The target is a DUF2171 domain-containing protein from Nitrososphaerota.

Target sequence: MSEPAILNWERVMHKNVRSHDGVDVGTIIADDADTVTIYKGSGREYKLPKTLVEGFNGAEVWLGVTYRELMSYKIQ

Starting minibinder: SFLDRAVARWRRTKARTPRAKRLLERLAALLYERGRFREGHELIFDAARVLPGEPEFIARMWRRVARTAADEDVRHFARVQIARILQ

In silico complex, binder last:
Amino acid sequence: MSEPAILNWERVMHKNVRSHDGVDVGTIIADDADTVTIYKGSGREYKLPKTLVEGFNGAEVWLGVTYRELMSYKIQ
Amino acid sequence: SFLDRAVARWRRTKARTPRAKRLLERLAALLYERGRFREGHELIFDAARVLPGEPEFIARMWRRVARTAADEDVRHFARVQIARILQ
Repeated sequence: MSEPAILNWERVMHKNVRSHDGVDVGTIIADDADTVTIYKGSGREYKLPKTLVEGFNGAEVWLGVTYRELMSYKIQ
Repeated sequence: SFLDRAVARWRRTKARTPRAKRLLERLAALLYERGRFREGHELIFDAARVLPGEPEFIARMWRRVARTAADEDVRHFARVQIARILQ
């Protein structure tokens, strides 16, 4: 039995996101049932599956994949 | 402050003795208690890199964070880390 990565998605709005290896990915601007939208600057946004999210440590959201791995998901 | 100096000293020496490990437990939990979450996160991850064969100790660091943190998101994050480390 696994616990959800994030207890309350409202509390992570506008929080910074880091890859597992600590690279700044952007900030959360929205979520839906299965995805989270991250703003990267210059008008660019990424939509990522919530399965990539490891958790929220009180300050930042951390992904369970490295930055290199994240790029292989062909973030659109 | 003592906290800042102790963290800096451990990062410089990377000591692995039982005494250093007890100190790491206290330091990581104190950082989280004082709302210095990024620093607490980084210290525990650094400790895991220095002590790669000691998952039970790293889980104990997170367990202390979970025991003392006021923020429910922090407590939850710590429990997720423990589950990931010990599975």

All structures and outcomes here are computed predictions about the binding interface, not measurements.

Q: In binder helix 3, Arg38 salt-bridges target Glu60 and lies against target Arg18, while His41 rests on target Trp62. If we swap in Arg38Tyr + His41Met, does the binder hold on any differently?

A: Yes, its predicted hold weakens, so the starting design remains the current lead. Tyr38 lies along target Asn57, Gly58 and Ala59, while Met41 only grazes Asn57. Losing the salt bridge and the Trp62 contact may outweigh relief from repulsion between the arginines.

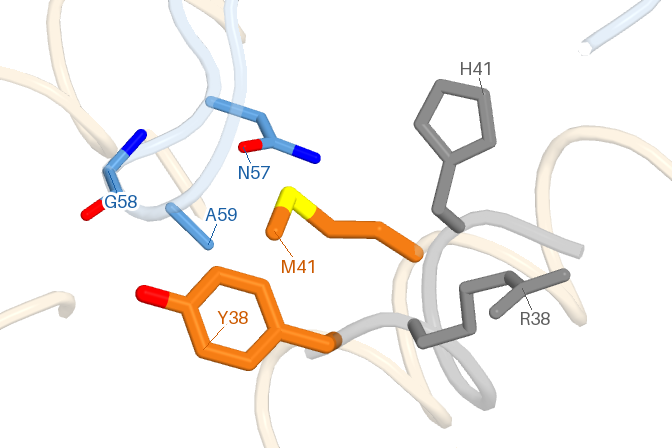
Arg38Tyr + His41Met near target Asn57, Gly58 and Ala59, with the old binder overlaid on the new pose (old side chains gray, new orange, target blue). Only one of the repeated predictions is pictured each time, with dashes for its possible hydrogen bonds; the discussion ignores those that don't recur across predictions.

Q: Binder His41 touches target Trp62, and His76, in helix 5, hydrogen-bonds to target Glu3 and the Pro4 backbone. What does His41Phe + His76Met do to affinity?

A: It lowers predicted affinity. Phe41 meets target Asn57 and Trp62, and Met76 meets target Glu3, Ala5 and Leu7. Nonpolar packing may be poor compensation for His76's hydrogen bonds.

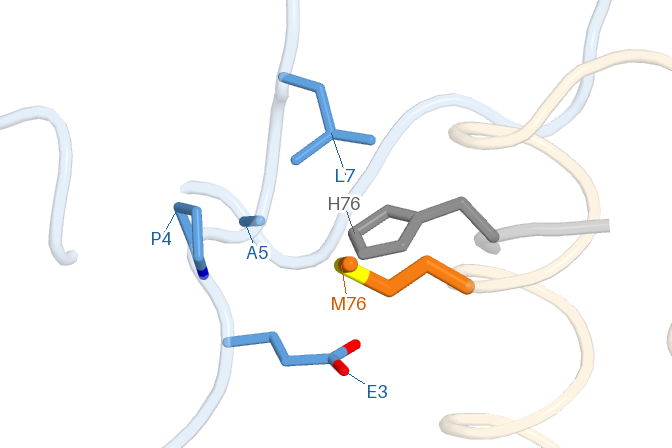
His76Met beside target Glu3, Pro4, Ala5 and Leu7.

Q: Binder Glu25 (helix 2) and Ala83 (helix 5) have no stable target contacts, while His41 touches target Trp62. Would Glu25Arg + His41Arg + Ala83Glu, if built, beat the current lead?

A: Yes, by prediction, and all three substitutions carry forward. Arg41 keeps the Trp62 contact, hydrogen-bonds to target His20 and salt-bridges target Glu54. Glu83 bonds to the backbone of target Glu3. Arginine's reach and positive charge plausibly suit this site, though the step isolates no single substitution.

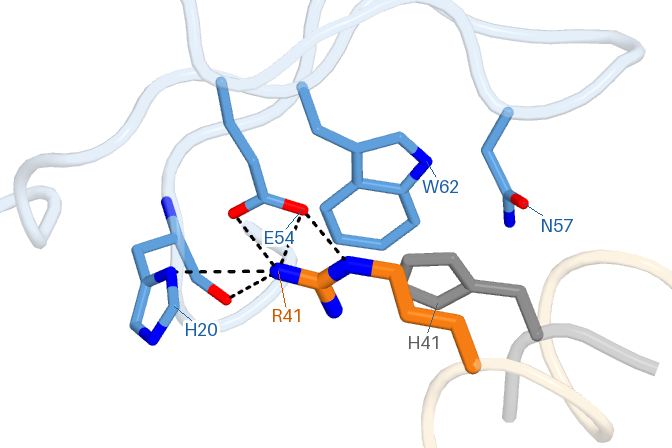
His41Arg among target His20, Glu54, Asn57 and Trp62.

Q: Binder Arg41 now links target His20, Glu54 and Trp62, and Val74, in helix 5, grazes target Gly58. Does Arg41His + Val74Ile help or hurt binding?

A: It hurts predicted binding badly. Ile74 settles against Gly58 and His41 bonds to target Asn57, but position 41 loses its links to His20 and Glu54. Histidine, shorter and mostly neutral, probably cannot do arginine's job.

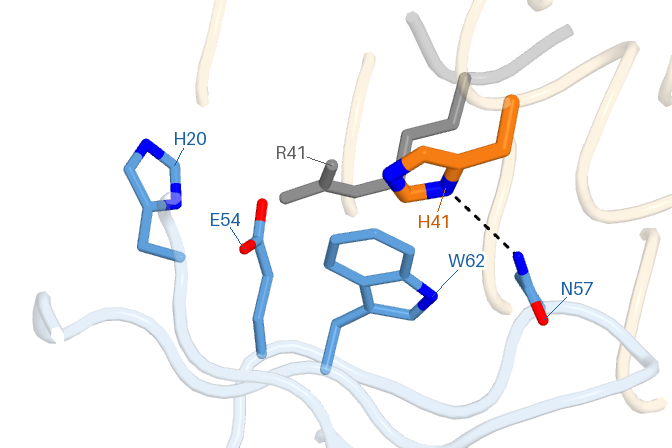
Arg41His among target His20, Glu54, Asn57 and Trp62.

Q: In binder helix 5, Val80 brushes target Glu3, Pro4, Ala5 and Glu54, and Glu83 bonds to Glu3's backbone. Does swapping in Val80Lys + Glu83Lys change the binder's hold?

A: Yes, the modelled hold is far weaker, even though Lys80 bonds to Glu3's backbone and Lys83 salt-bridges its side chain. Binder Phe45 and His76 each lose some packing, so the lysines may disturb the surrounding fit. A new charge pair does not guarantee a gain.

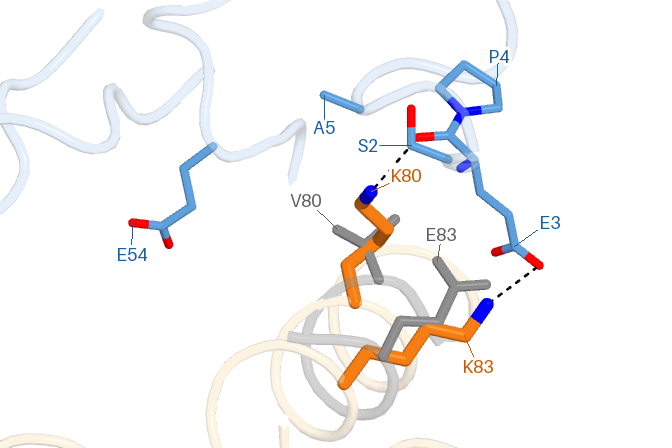
Val80Lys + Glu83Lys near target Ser2, Glu3, Pro4, Ala5 and Glu54.

Q: Binder Phe37, in helix 3, covers target Asn57, Gly58 and Ala59. Arg41 bonds to target His20 and Glu54, and Val74 grazes Gly58. What does Phe37Leu + Arg41Gly + Val74Leu do to affinity?

A: Computed affinity falls. Both leucines touch Asn57, but Gly41 has no stable contact, and binder Phe45 comes off His20 and Glu54. Glycine removes arginine's bonds and may also loosen the helix.

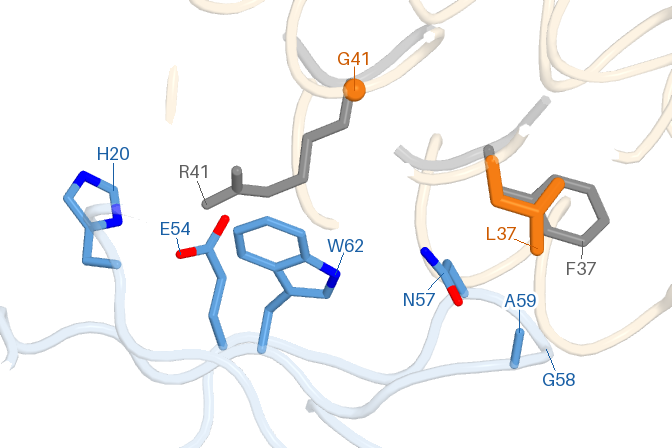
Phe37Leu + Arg41Gly near target His20, Glu54, Asn57 and Trp62.

Q: Binder Arg84, in helix 5, hydrogen-bonds to the backbone of target Val53 and Glu54. Assuming Arg84Ile were built, would it beat the current lead?

A: Probably not; it is predicted to fall far short, with no reliable bound arrangement. Isoleucine's side chain cannot donate hydrogen bonds, so this lone substitution suggests that Arg84's backbone contacts anchor the binder.

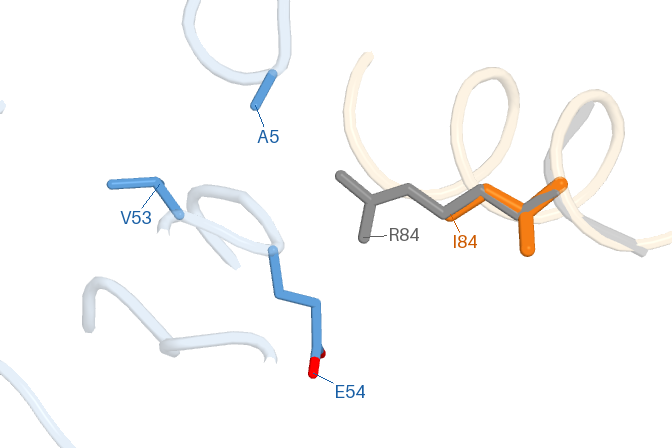
Arg84Ile overlaid on the earlier pose, near target Ala5, Val53 and Glu54.

Q: In binder helix 3, Phe45 rests on target His20 and Glu54, while Val50 has no stable target contact. Binder Glu83 bonds to target Glu3. Does Phe45Ala + Val50Thr + Glu83Ala help or hurt?

A: It greatly hurts predicted binding. None of the new residues engages the target consistently. The alanines give up both aromatic packing and a hydrogen bond, and either loss could matter.

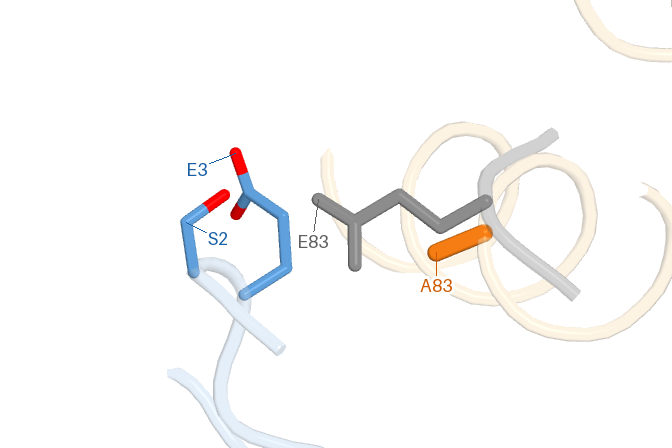
Glu83Ala beside target Ser2 and Glu3.

Q: Binder Tyr32, in helix 2, touches and hydrogen-bonds to target Asn57. If we swap in Tyr32Phe, does the hold change?

A: Yes, the binder is predicted to hold on better, and this becomes the current lead. Phe32 itself has no lasting target contact, but binder Phe37 now reaches target Trp62, and binder Asp73 meets target Asn57 and Gly58. Removing the hydroxyl may let these residues settle more favorably around the Asn57 loop.

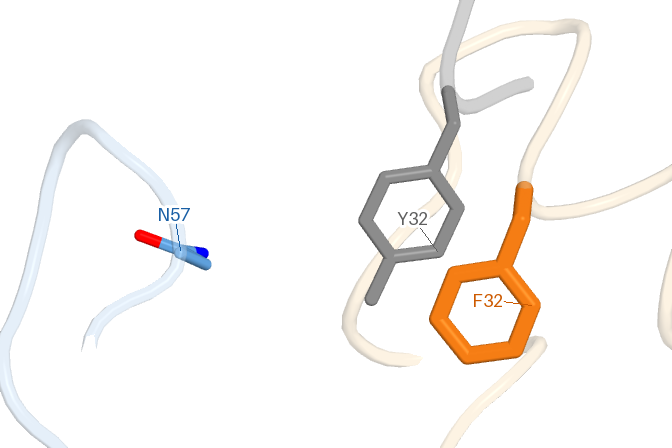
Tyr32Phe beside target Asn57.

Q: Binder Glu83 touches target Ser2 and bonds to the backbone of target Glu3, close to that residue's negative charge. What does Glu83Trp do to affinity?

A: Predicted affinity is about unchanged, and Glu83 stays. Trp83 lies against Glu3 without the hydrogen bond. Its broad ring and the relief of charge repulsion may offset that loss.

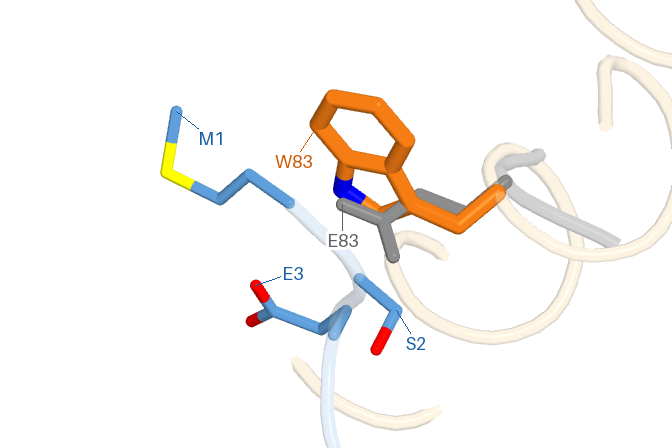
Glu83Trp beside target Met1, Ser2 and Glu3.

Q: Binder Arg38 now touches target Gly22 and Trp62, near target Arg18. Binder Glu83 and Arg84 bond to the backbones of target Glu3 and Val53, respectively. Would Arg38Glu + Glu83Arg + Arg84Val outdo the current lead?

A: Probably not; predicted binding is far worse, and the binder's placement is uncertain. The charge reversals look complementary to Arg18 and Glu3, but losing Arg84 may override any benefit, as the Arg84Ile step suggests.

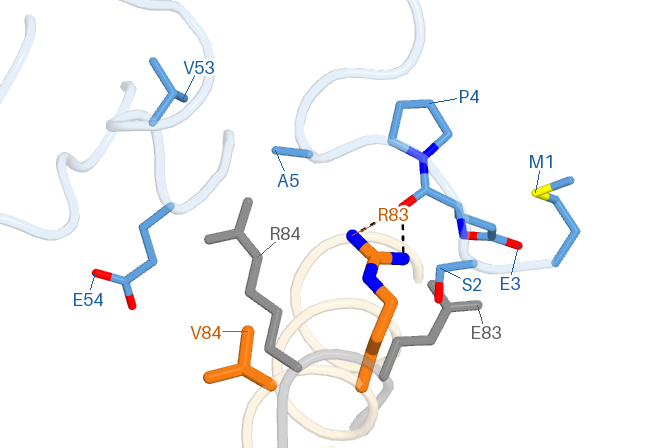
Glu83Arg + Arg84Val near target Met1 through Ala5, Val53 and Glu54.

Q: In binder helix 5, Phe77 lies across target Glu54, Gly55, Phe56 and Trp62, while Arg84 bonds to target Val53. Does Phe77Val + Arg84Met help or hurt?

A: It sharply hurts computed binding, leaving no dependable model of the complex. Valine probably covers too little of the strand, and methionine lacks arginine's hydrogen-bonding tip. Their effects cannot be separated here.

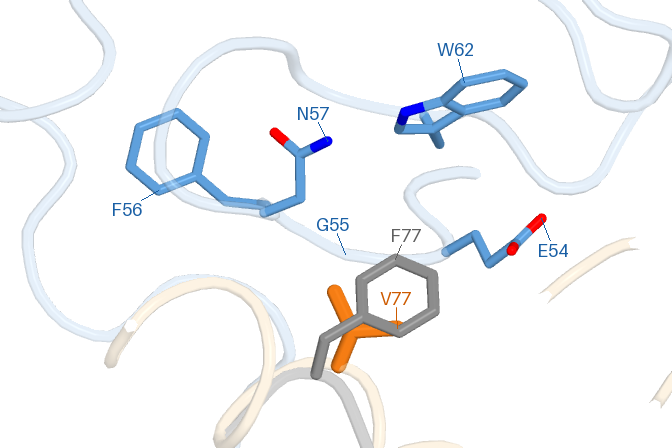
Phe77Val overlaid on the earlier pose, near target Glu54 through Asn57 and Trp62.

Q: Asp71, in a binder loop, brushes target Asn57, while binder Phe77 covers the target strand around Gly55. Does swapping in Asp71Gln + Phe77Gln alter the hold?

A: Yes, the predicted hold is much weaker, and no trustworthy placement emerges. Since Asp71 makes so little contact, the missing ring is the likelier cause. Glycine leaves a strand's backbone exposed, a surface that often suits a flat aromatic group.

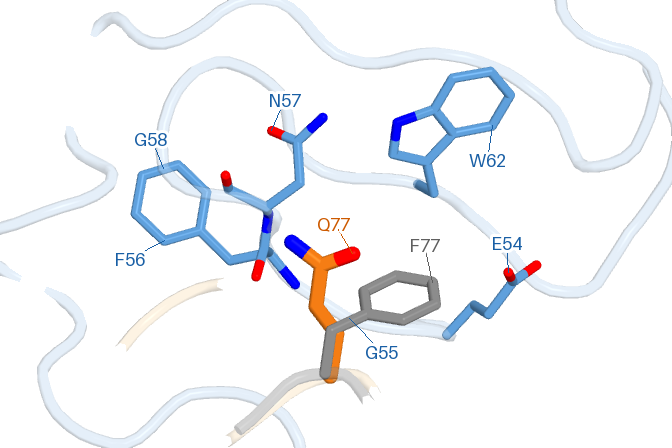
Phe77Gln overlaid on the earlier pose, near target Glu54 through Gly58 and Trp62.

Q: Binder Phe37 touches target Asn57 and Trp62, and binder Arg41 ties together target His20 and Glu54. What does Phe37Ile + Arg41Asn do to affinity?

A: Predicted affinity drops steeply, and the binder shifts. Ile37 lies along target Asn57, Gly58 and Ala59, Asn41 bonds to Asn57, and binder Phe45 leaves His20. Asparagine appears too short to preserve arginine's network, and it lacks the charge.

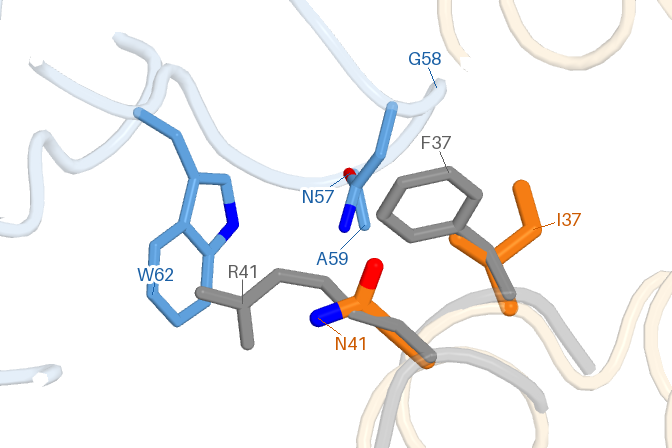
Phe37Ile + Arg41Asn near target Asn57, Gly58, Ala59 and Trp62, with the old binder overlaid on the new pose.

Q: In binder helix 5, Asp73 salt-bridges target Arg11 and touches target Phe56 through Gly58, while Arg84 bonds to target Val53. If built, would Asp73Glu + Arg84Lys beat the current lead?

A: Probably not; it is expected to fall far short despite preserving both charges. Glu73 keeps the same partners, but Lys84 loses the backbone bond and only skims target Glu54. Binder Phe77 also loses touch with Phe56. Side-chain geometry seems to matter here beyond charge.

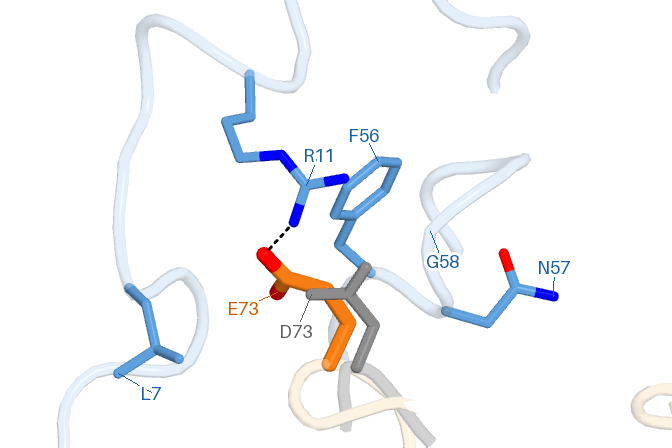
Asp73Glu near target Leu7, Arg11, Phe56, Asn57 and Gly58.

Q: Binder Arg38 bonds to the backbone of target Gly22 and touches target Trp62, close to the target's positive Arg18. Does Arg38Ile help or hurt?

A: Neither; predicted binding is about the same, so Arg38 stays. Ile38 keeps only the Trp62 contact. The lost hydrogen bond and the relieved repulsion may roughly cancel.

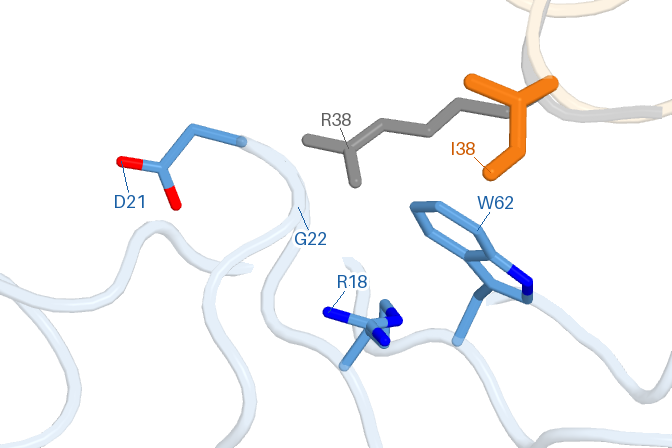
Arg38Ile near target Arg18, Asp21, Gly22 and Trp62.

Q: Binder Arg9 (helix 1) has no stable target contact, and Gln81 (helix 5) bonds to the backbone of target Glu54. If we swap in Arg9Ala + Gln81Arg, is the hold any different?

A: Yes, the modelled hold improves, and both substitutions carry forward. Arg81 keeps the backbone bond and adds packing against Glu54, while binder Arg84 switches from the target's Val53 backbone to its Glu3 backbone. Ala9 stays out of contact, making Arg81 the likelier contributor, though neither is tested alone.

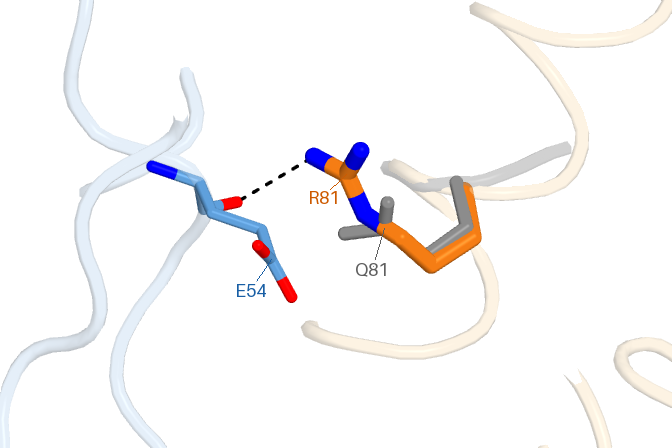
Gln81Arg beside target Glu54.

Q: Binder Thr68 (helix 4) lacks stable target contacts, His76 bonds to target Glu3 and Pro4, and Phe77 covers target Glu54 through Phe56. What does Thr68Ala + His76Glu + Phe77Glu do to affinity?

A: It greatly lowers predicted affinity, and the complex is too uncertain to assign contacts. Replacing two rings with negative charges near Glu3 and Glu54 probably both removes packing and adds repulsion.

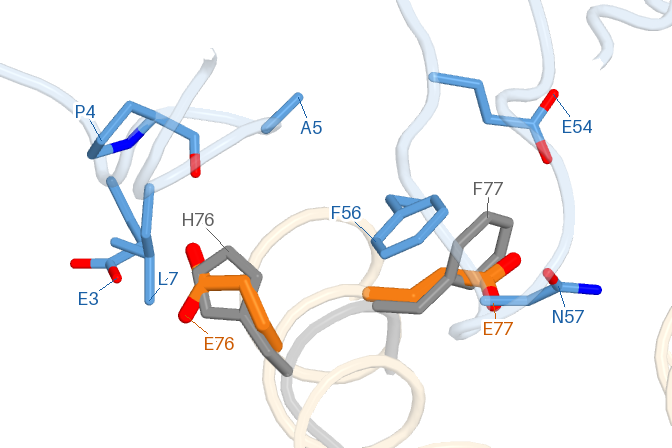
His76Glu + Phe77Glu overlaid on the earlier pose, near target Glu3, Leu7, Glu54 and Phe56.

The best design overall carries Arg9Ala + Glu25Arg + Tyr32Phe + His41Arg + Gln81Arg + Ala83Glu. It is predicted to bind far better than the starting design, with a confidently modelled interface.

Final sequence: SFLDRAVAAWRRTKARTPRAKRLLRRLAALLFERGRFREGRELIFDAARVLPGEPEFIARMWRRVARTAADEDVRHFARVRIERILQ

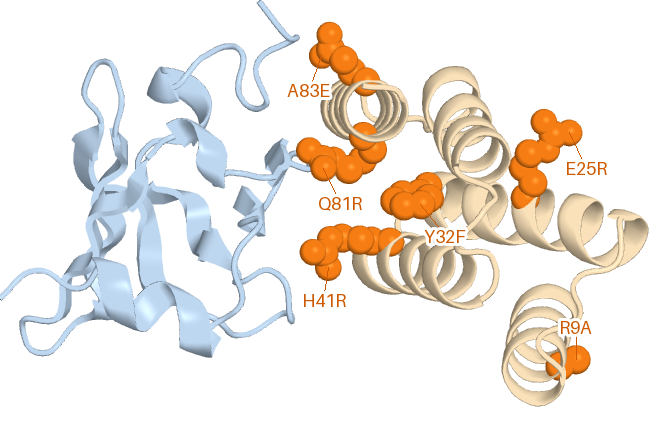
The final complex, with the target pale blue, the binder pale orange and side chains that differ from the start as orange spheres.

The predictions favor a binder that meets this target through helices 3 and 5. On helix 3, they favor arginine at 41, spanning target His20, Glu54 and Trp62, flanked by phenylalanines at 37 and 45. On helix 5, they favor an aromatic ring at 77 over target Gly55, and arginines at 81 and 84 bonding to the target's backbone. Binder Asp73 pairs with target Arg11, while binder His76 and the compact Val80 fit the target's N-terminal loop. Several of these preferences rest on combined substitutions.

At binder position 32, phenylalanine is favored over tyrosine. Position 38 tolerates isoleucine, and 83 tolerates tryptophan. The predictions argue against shortening Arg41, replacing Arg84, removing the ring at 77, or pursuing charge pairs at the expense of existing packing and backbone hydrogen bonds.